The target is the BrnT family toxin from Desulfomonile tiedjei.

Target sequence: MRYVLQDAVFTWDANKAETNLREHSVSFEEACEVFFDPLYEMIEDDSVEGEQRWDFIGYSKANRALFVVGAEQEDDAWRIISARELEKKERLRYEEKDDT

Starting minibinder sequence: MSEREELASRIVRIIRKLIKNKDEEFKDKLFDELEELDDDEKHKIKIIARQKYWEYEEGAPIEEVAEKAREEILEVFEEAEEAAQ

Predicted structure:
Amino acid sequence: MRYVLQDAVFTWDANKAETNLREHSVSFEEACEVFFDPLYEMIEDDSVEGEQRWDFIGYSKANRALFVVGAEQEDDAWRIISARELEKKERLRYEEKDDT
Amino acid sequence: MSEREELASRIVRIIRKLIKNKDEEFKDKLFDELEELDDDEKHKIKIIARQKYWEYEEGAPIEEVAEKAREEILEVFEEAEEAAQ
């Protein structure tokens, strides 16, 4: 799957996107919006050897706080691996860090 | 110009820069300007910054976006003052 939002390119596995929507109620299209939240956080994710992944925390256009896992690709494209809403305690921790 | 109007103007200048650059420096400056505000005010102004980003990206002129941001921020301040009464 190749998806373009505001001139940025995102890719993903279509079956993974459907599973993610079913299990987490978050579409990968909405997950892409987090990359445009001017206040997002980006954290290195070392969970997979041989591929640099990043955890993004931010808000969708619909103002949902999301946790998005992505891998950077060539030409500033991003592969979306998973997405979910933040848990309540995760959101509180994120908001506290933003305030400092 | 009142203290609140000056604060709104400083916040809008930072939001304009955040819209153009997602640089950590401008994010930190925004949070510094918000530090004295209560949690509700901080939350609402962060929402405004995110919404104005999308309005700009969807084609609204930067000056219109900035003017609306200022108006909305001032409304946040008025609401907070009323709630404190």

All structures described here were predicted by computer, and each outcome was calculated from the modelled interface rather than measured.

## Round 1: Tyr53, Trp54 and Glu57

Y53K, W54R and E57G, all in the binder's third helix, were together predicted to destabilize the complex severely. In the starting design, Tyr53 lay against the target's Phe36 and Pro38, Trp54 against its Gln6, Glu33, Phe36 and Lys61, and Glu57 against its Gln6. The variant could not be placed reliably on the target. Exchanging two aromatic rings for charges beside a nonpolar patch is a likely cause, and glycine may also have weakened the helix. The starting design remained the incumbent.

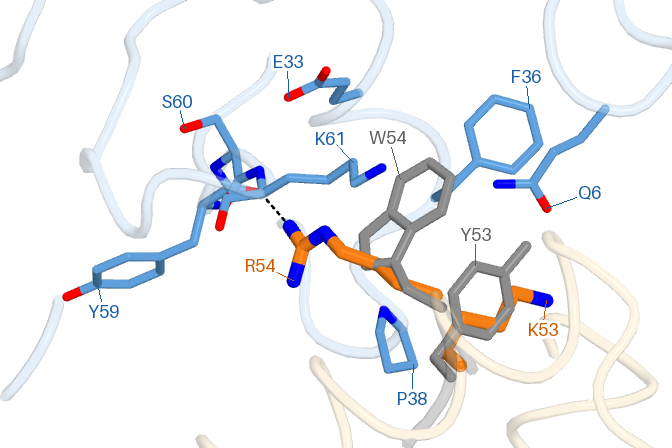
W54R and Y53K near the target's Glu33, Phe36, Pro38 and Lys61, with old side chains gray, new ones orange and target residues blue. The close-ups each come from a single predicted structure, whose polar contacts are dashed; the text counts only contacts that most of the models share.

## Round 2: Phe31

F31Y, in the second helix, was expected to help, and the variant became the incumbent. The phenylalanine had rested against the target's Leu39 and Asp98. Tyrosine kept both contacts and added a hydrogen bond to Asp98. The gain probably came from its hydroxyl, which suits a ring lying between a nonpolar side chain and a carboxylate.

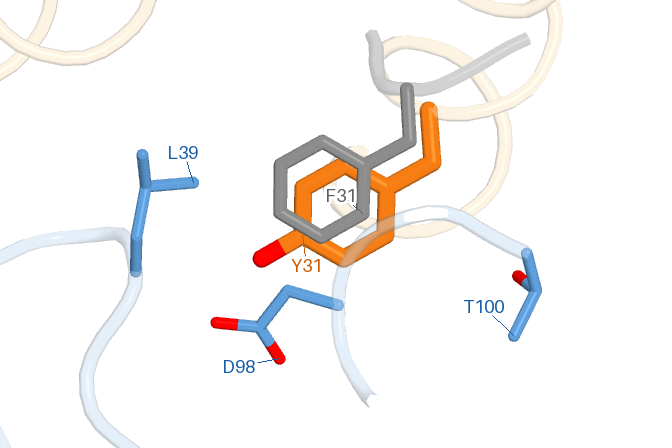
F31Y beside the target's Leu39, Asp98 and Thr100.

## Round 3: Lys42 and His43

The third-helix replacements K42Y and H43N were predicted to destabilize the complex and were dropped. Lys42 had touched the target's Asp99, whereas the tyrosine lay against its Lys97. His43 had grazed the target's Tyr59 and Glu95, and the asparagine settled against Glu95.

Elsewhere, the binder's Glu35 and Leu37 gained backbone hydrogen bonds to the target's Lys97, but Tyr31 lost its hold on the target's Asp98, and Lys22 left the target's Pro38. Those losses, with the removal of a positive charge near the target's acidic tail, may have outweighed the new bonds.

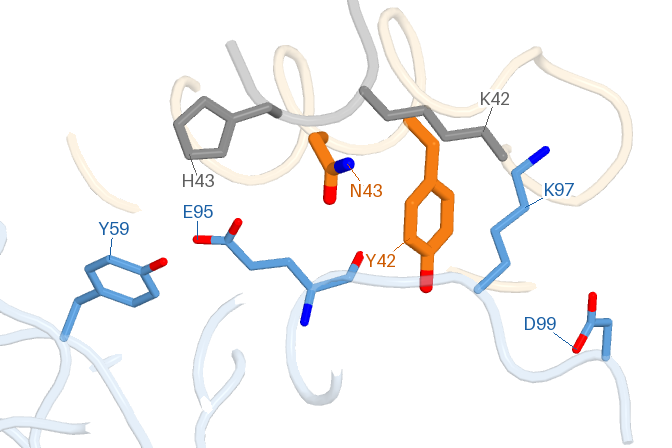
K42Y and H43N with the target's Tyr59, Glu95, Lys97 and Asp99.

## Round 4: Leu30 and Glu57

Pairing L30V with E57P was expected to hurt badly, so the incumbent stood. Leu30, in the second helix, had leaned on the target's Leu39, while Glu57 only brushed the target's Gln6. No trustworthy arrangement of the new complex emerged. Valine is shorter than leucine and less comfortable in a helix, and proline removes a backbone hydrogen bond donor, so either could have been responsible.

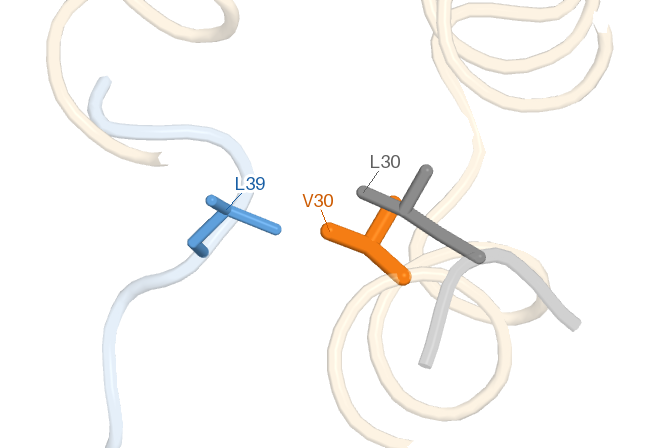
L30V next to the target's Leu39.

## Round 5: Glu35 and Ile47

E35R and I47M were jointly predicted to stabilize the complex, and both were carried forward alongside F31Y. Binder position 35, in the second helix, had no persistent target contact before or after. In the third helix, Ile47 had only just reached the target's Asn63, whereas methionine lay against both Asn63 and Tyr59. The binder's Arg50 also gained a hydrogen bond to the target's Tyr94. A longer, more flexible side chain at 47 plausibly fitted this surface better, although neither replacement was tested alone.

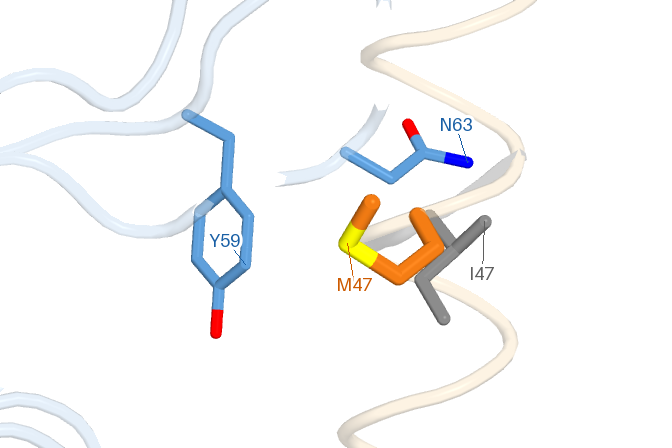
I47M beside the target's Tyr59 and Asn63.

## Round 6: Lys46, Arg50 and Glu57

With K46E, R50E and E57T in the third helix, the prediction was a greatly destabilized complex, and none was kept. Lys46 had touched the target's Leu39 and formed salt bridges with its Glu95 and Asp99. Arg50 had lain across the target's Asp37, Leu39 and Tyr59, pairing with the charge of Asp37 and hydrogen bonding to Tyr94. Glu57 had made little contact. The variant's position on the target was uncertain, but two new carboxylates facing an acidic surface would presumably turn attraction into repulsion.

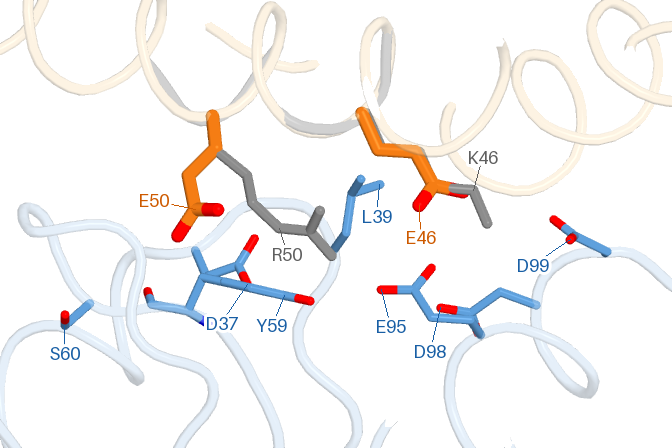
R50E and K46E, with the variant laid onto the earlier design's pose, near the target's Asp37, Leu39, Glu95 and Asp99.

## Round 7: Leu30, Met47 and Glu57

L30Q, M47V and E57M were expected to hurt a great deal and were discarded. Glutamine at 30 gave up leucine's contact with the target's Leu39. Valine at 47 still met the target's Asn63 but no longer its Tyr59, and the binder's Arg50 lost its hydrogen bond to the target's Tyr94. Met57 gained ground against the target's Gln6 and Phe36, apparently too little to offset looser packing in the middle of the interface.

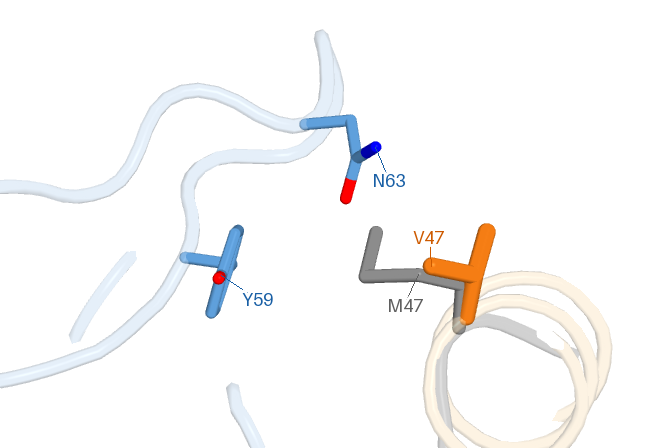
M47V with the target's Tyr59 and Asn63.

## Round 8: Lys27, Lys46 and Trp54

The combination of K27A, K46F and W54R was predicted to destabilize the complex strongly, leaving the incumbent in place. Lys27, in the second helix, had touched the target's Leu39 and hydrogen bonded to the backbone of its Tyr40. Lys46 had supplied salt bridges, and Trp54 had covered the target's Glu33, Phe36 and Lys61. There was no dependable model of the new contacts. Each replacement removed chemistry that the interface had been using, so the damage cannot be assigned to just one.

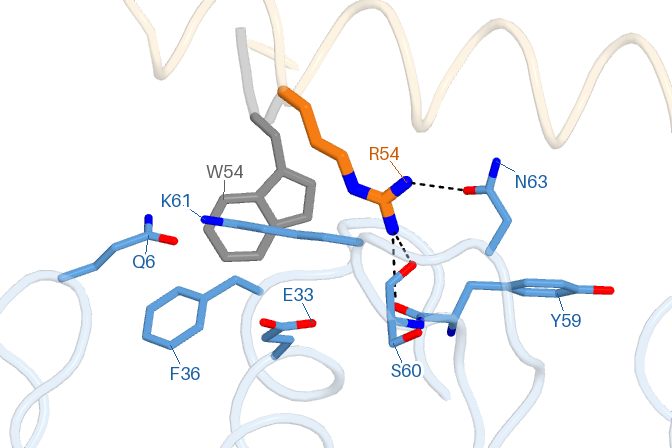
W54R among the target's Gln6, Glu33, Phe36 and Lys61.

## Round 9: Lys46, Glu57 and Glu58

K46G, E57D and E58L, along the third helix, were expected to hurt considerably and went no further. Glycine at 46 lost the salt bridges to the target's Glu95 and Asp99 and scarcely reached its Leu39. Leucine at 58 lost the salt bridge to the target's Lys61. New hydrogen bonds ran from the binder's Asp57 and His43 to the target's Gln6 and Glu95, respectively. They seem to have been poor compensation for the charge pairs, and a mid-helix glycine may have added to the cost.

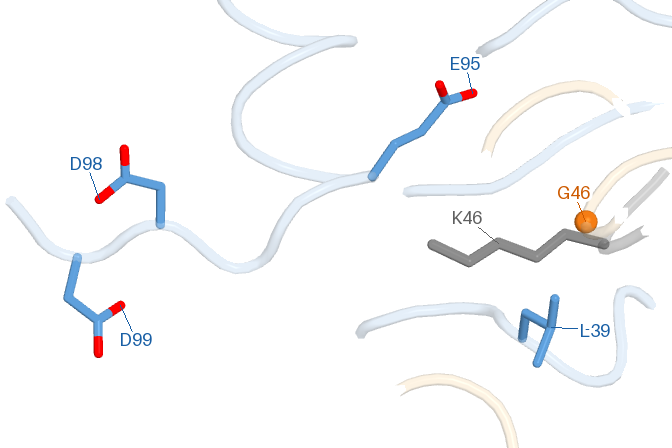
K46G near the target's Leu39, Glu95, Asp98 and Asp99.

## Round 10: Leu30

L30Y alone was predicted to destabilize the complex markedly and was not retained. Tyrosine touched the target's Leu39, as leucine had, and the binder's Glu57 made fuller contact with the target's Gln6. These contacts do not explain the loss. The bulkier, more polar ring may simply have fitted poorly in the space that leucine occupied.

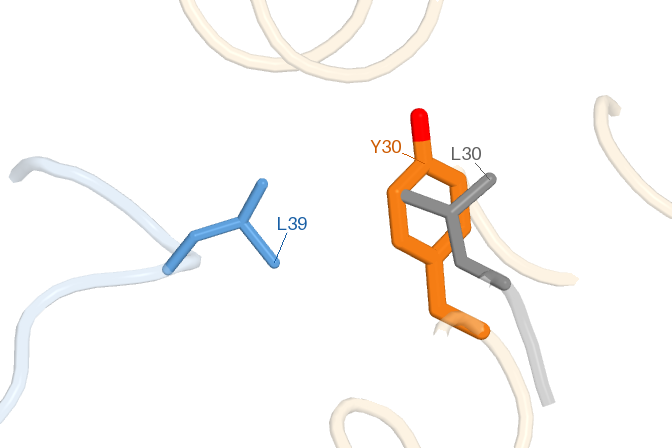
L30Y beside the target's Leu39.

## Round 11: Trp54

W54R, this time by itself, was expected to hurt severely, and the incumbent kept its tryptophan. The indole had covered the target's Glu33, Phe36 and Lys61. Arginine retained only Lys61 of these, while forming hydrogen bonds to the target's backbone at Tyr59 and Ser60. Polar bonds apparently could not substitute for a broad ring against Phe36. This replacement may therefore have contributed in rounds 1 and 8, though that does not clear its companions.

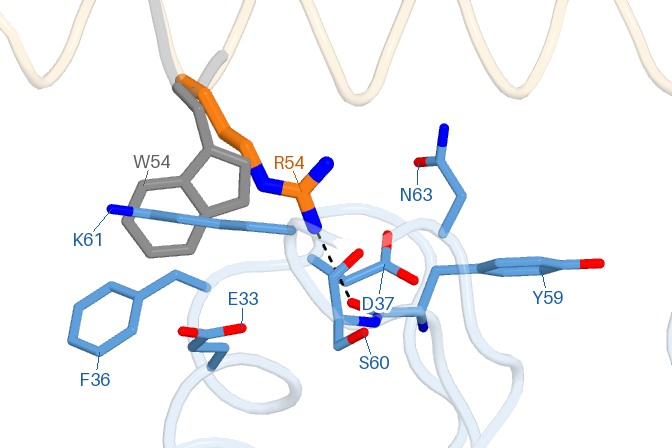
W54R with the target's Glu33, Phe36, Tyr59, Ser60 and Lys61.

## Round 12: Lys22

K22P, in the loop between the first two helices, was predicted to leave stability essentially unchanged and was not adopted. Lysine had rested on the target's Pro38, and proline only skimmed it. Either that contact mattered little, or a stiffer loop made up for weakening it.

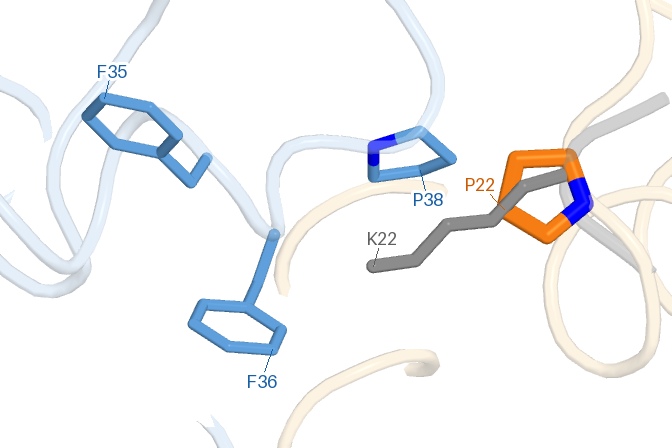
K22P near the target's Phe35, Phe36 and Pro38.

## Round 13: His43

H43T was expected neither to help nor to hurt appreciably, so histidine stayed. Its glancing contacts with the target's Tyr59 and Glu95 disappeared with threonine, while the binder's Glu57 settled against the target's Gln6. Histidine was probably contributing little from this early part of the third helix.

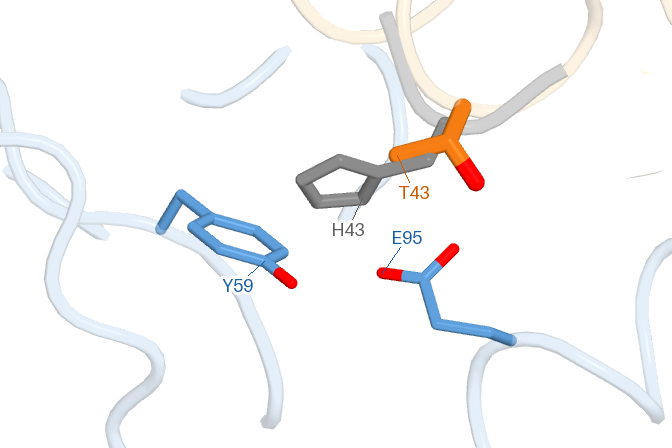
H43T beside the target's Tyr59 and Glu95.

## Round 14: Met47

After M47Q, the complex was predicted to be about as stable as before, and the incumbent held. Glutamine preserved methionine's contact with the target's Tyr59 and met its Asn63 through a hydrogen bond. Both side chains are long and reached Tyr59, whereas the shorter, beta-branched isoleucine and valine did not. This suggests that reach mattered more here than hydrophobicity.

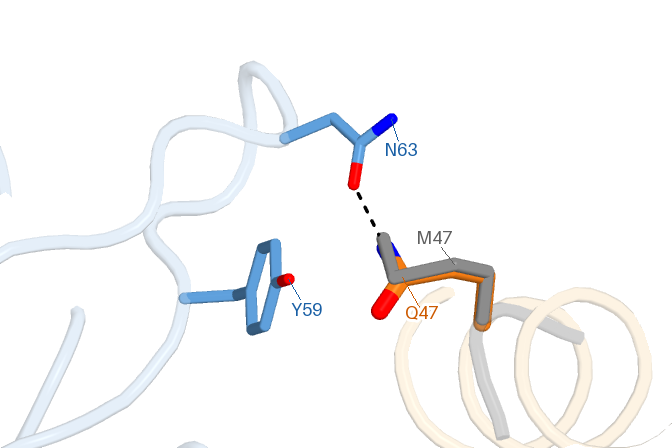
M47Q with the target's Tyr59 and Asn63.

## Round 15: Lys42, Arg50 and Glu57

Together, K42R, R50I and E57D were predicted to destabilize the complex drastically and were set aside. Lys42 had formed a salt bridge with the target's Asp99, and Arg50 had engaged its Asp37, Leu39, Tyr59 and Tyr94. The variant found no convincing placement. Because the other two replacements conserved charge, R50I is the natural suspect, though it was not isolated. Isoleucine's side chain can make neither arginine's salt bridge nor its hydrogen bond.

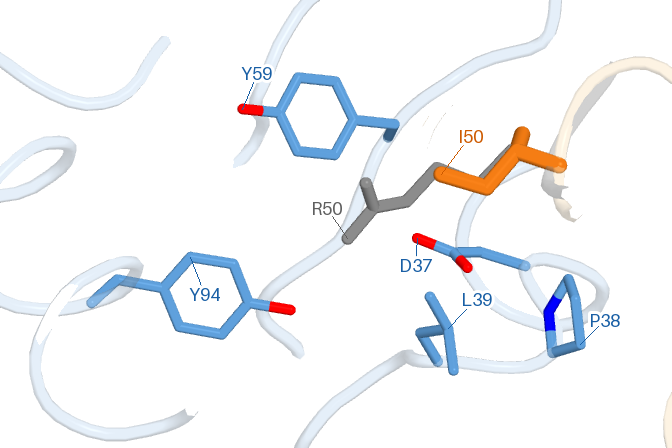
R50I among the target's Asp37, Leu39, Tyr59 and Tyr94.

## Round 16: Asp23, His43 and Glu57

D23S, H43F and E57A were expected to help greatly, and all three entered the incumbent. Binder position 23, in the loop, had no lasting target contact with either side chain. Phe43 lay firmly against the target's Glu95, which histidine had only grazed, and Ala57 made fuller contact with the target's Gln6 than glutamate had.

The phenyl ring may have suited the aliphatic part of Glu95, and alanine favors a helix. Removing two carboxylates could also have eased repulsion from the acidic target. The contact changes were modest for so large a gain, and the credit cannot be divided among the replacements.

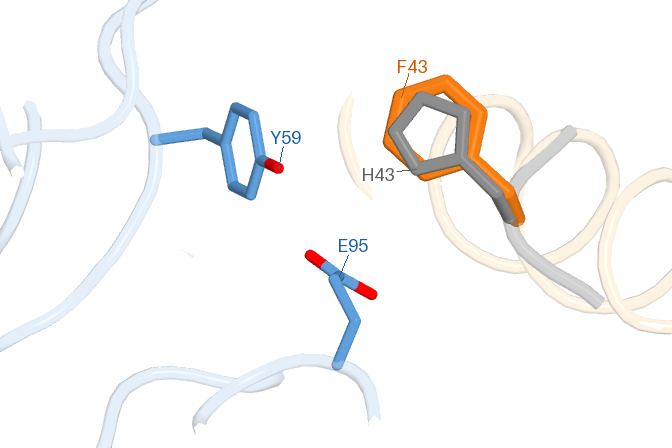
H43F next to the target's Tyr59 and Glu95.

## The resulting design and the target's preferences

The best design came from round 16 and carried D23S, F31Y, E35R, H43F, I47M and E57A. It was predicted to form a far more stable complex than the starting design, and its interface was modelled with confidence.

Final sequence: MSEREELASRIVRIIRKLIKNKSEEFKDKLYDELRELDDDEKFKIKMIARQKYWEYAEGAPIEEVAEKAREEILEVFEEAEEAAQ

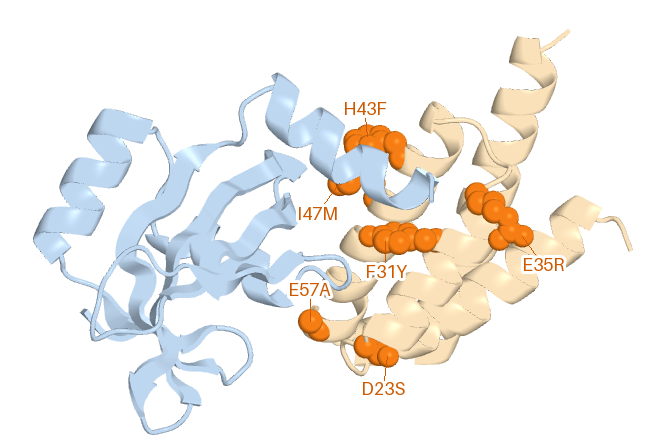
The whole final complex, with the target pale blue, the binder pale orange and side chains that differ from the start as orange spheres.

The predictions favor a binder that covers the target's nonpolar Phe36, Pro38 and Leu39 and meets the surrounding acids with positive charge. On the binder, that means aromatic Tyr53 and Trp54 over the target's Phe36, with Leu30 and the long stems of Lys27, Lys46 and Arg50 around its Leu39. In the final model, the binder's Arg50 paired with the target's Asp37, Lys46 with its Glu95 and Asp98, Lys42 with its Asp99, and Glu58 with its Lys61.

Around this core, the predictions favor a long side chain such as methionine or glutamine at binder position 47, and tyrosine at 31, although its hydrogen bond was absent from the final model. Ser23, Phe43 and Ala57 are supported only as a set. The models argue against arginine at 54 and tyrosine at 30 and, from combined replacements, against stripping positive charge from 42, 46 or 50 or putting glycine or proline into the third helix. New hydrogen bonds were not predicted to repay the loss of aromatic packing or salt bridges.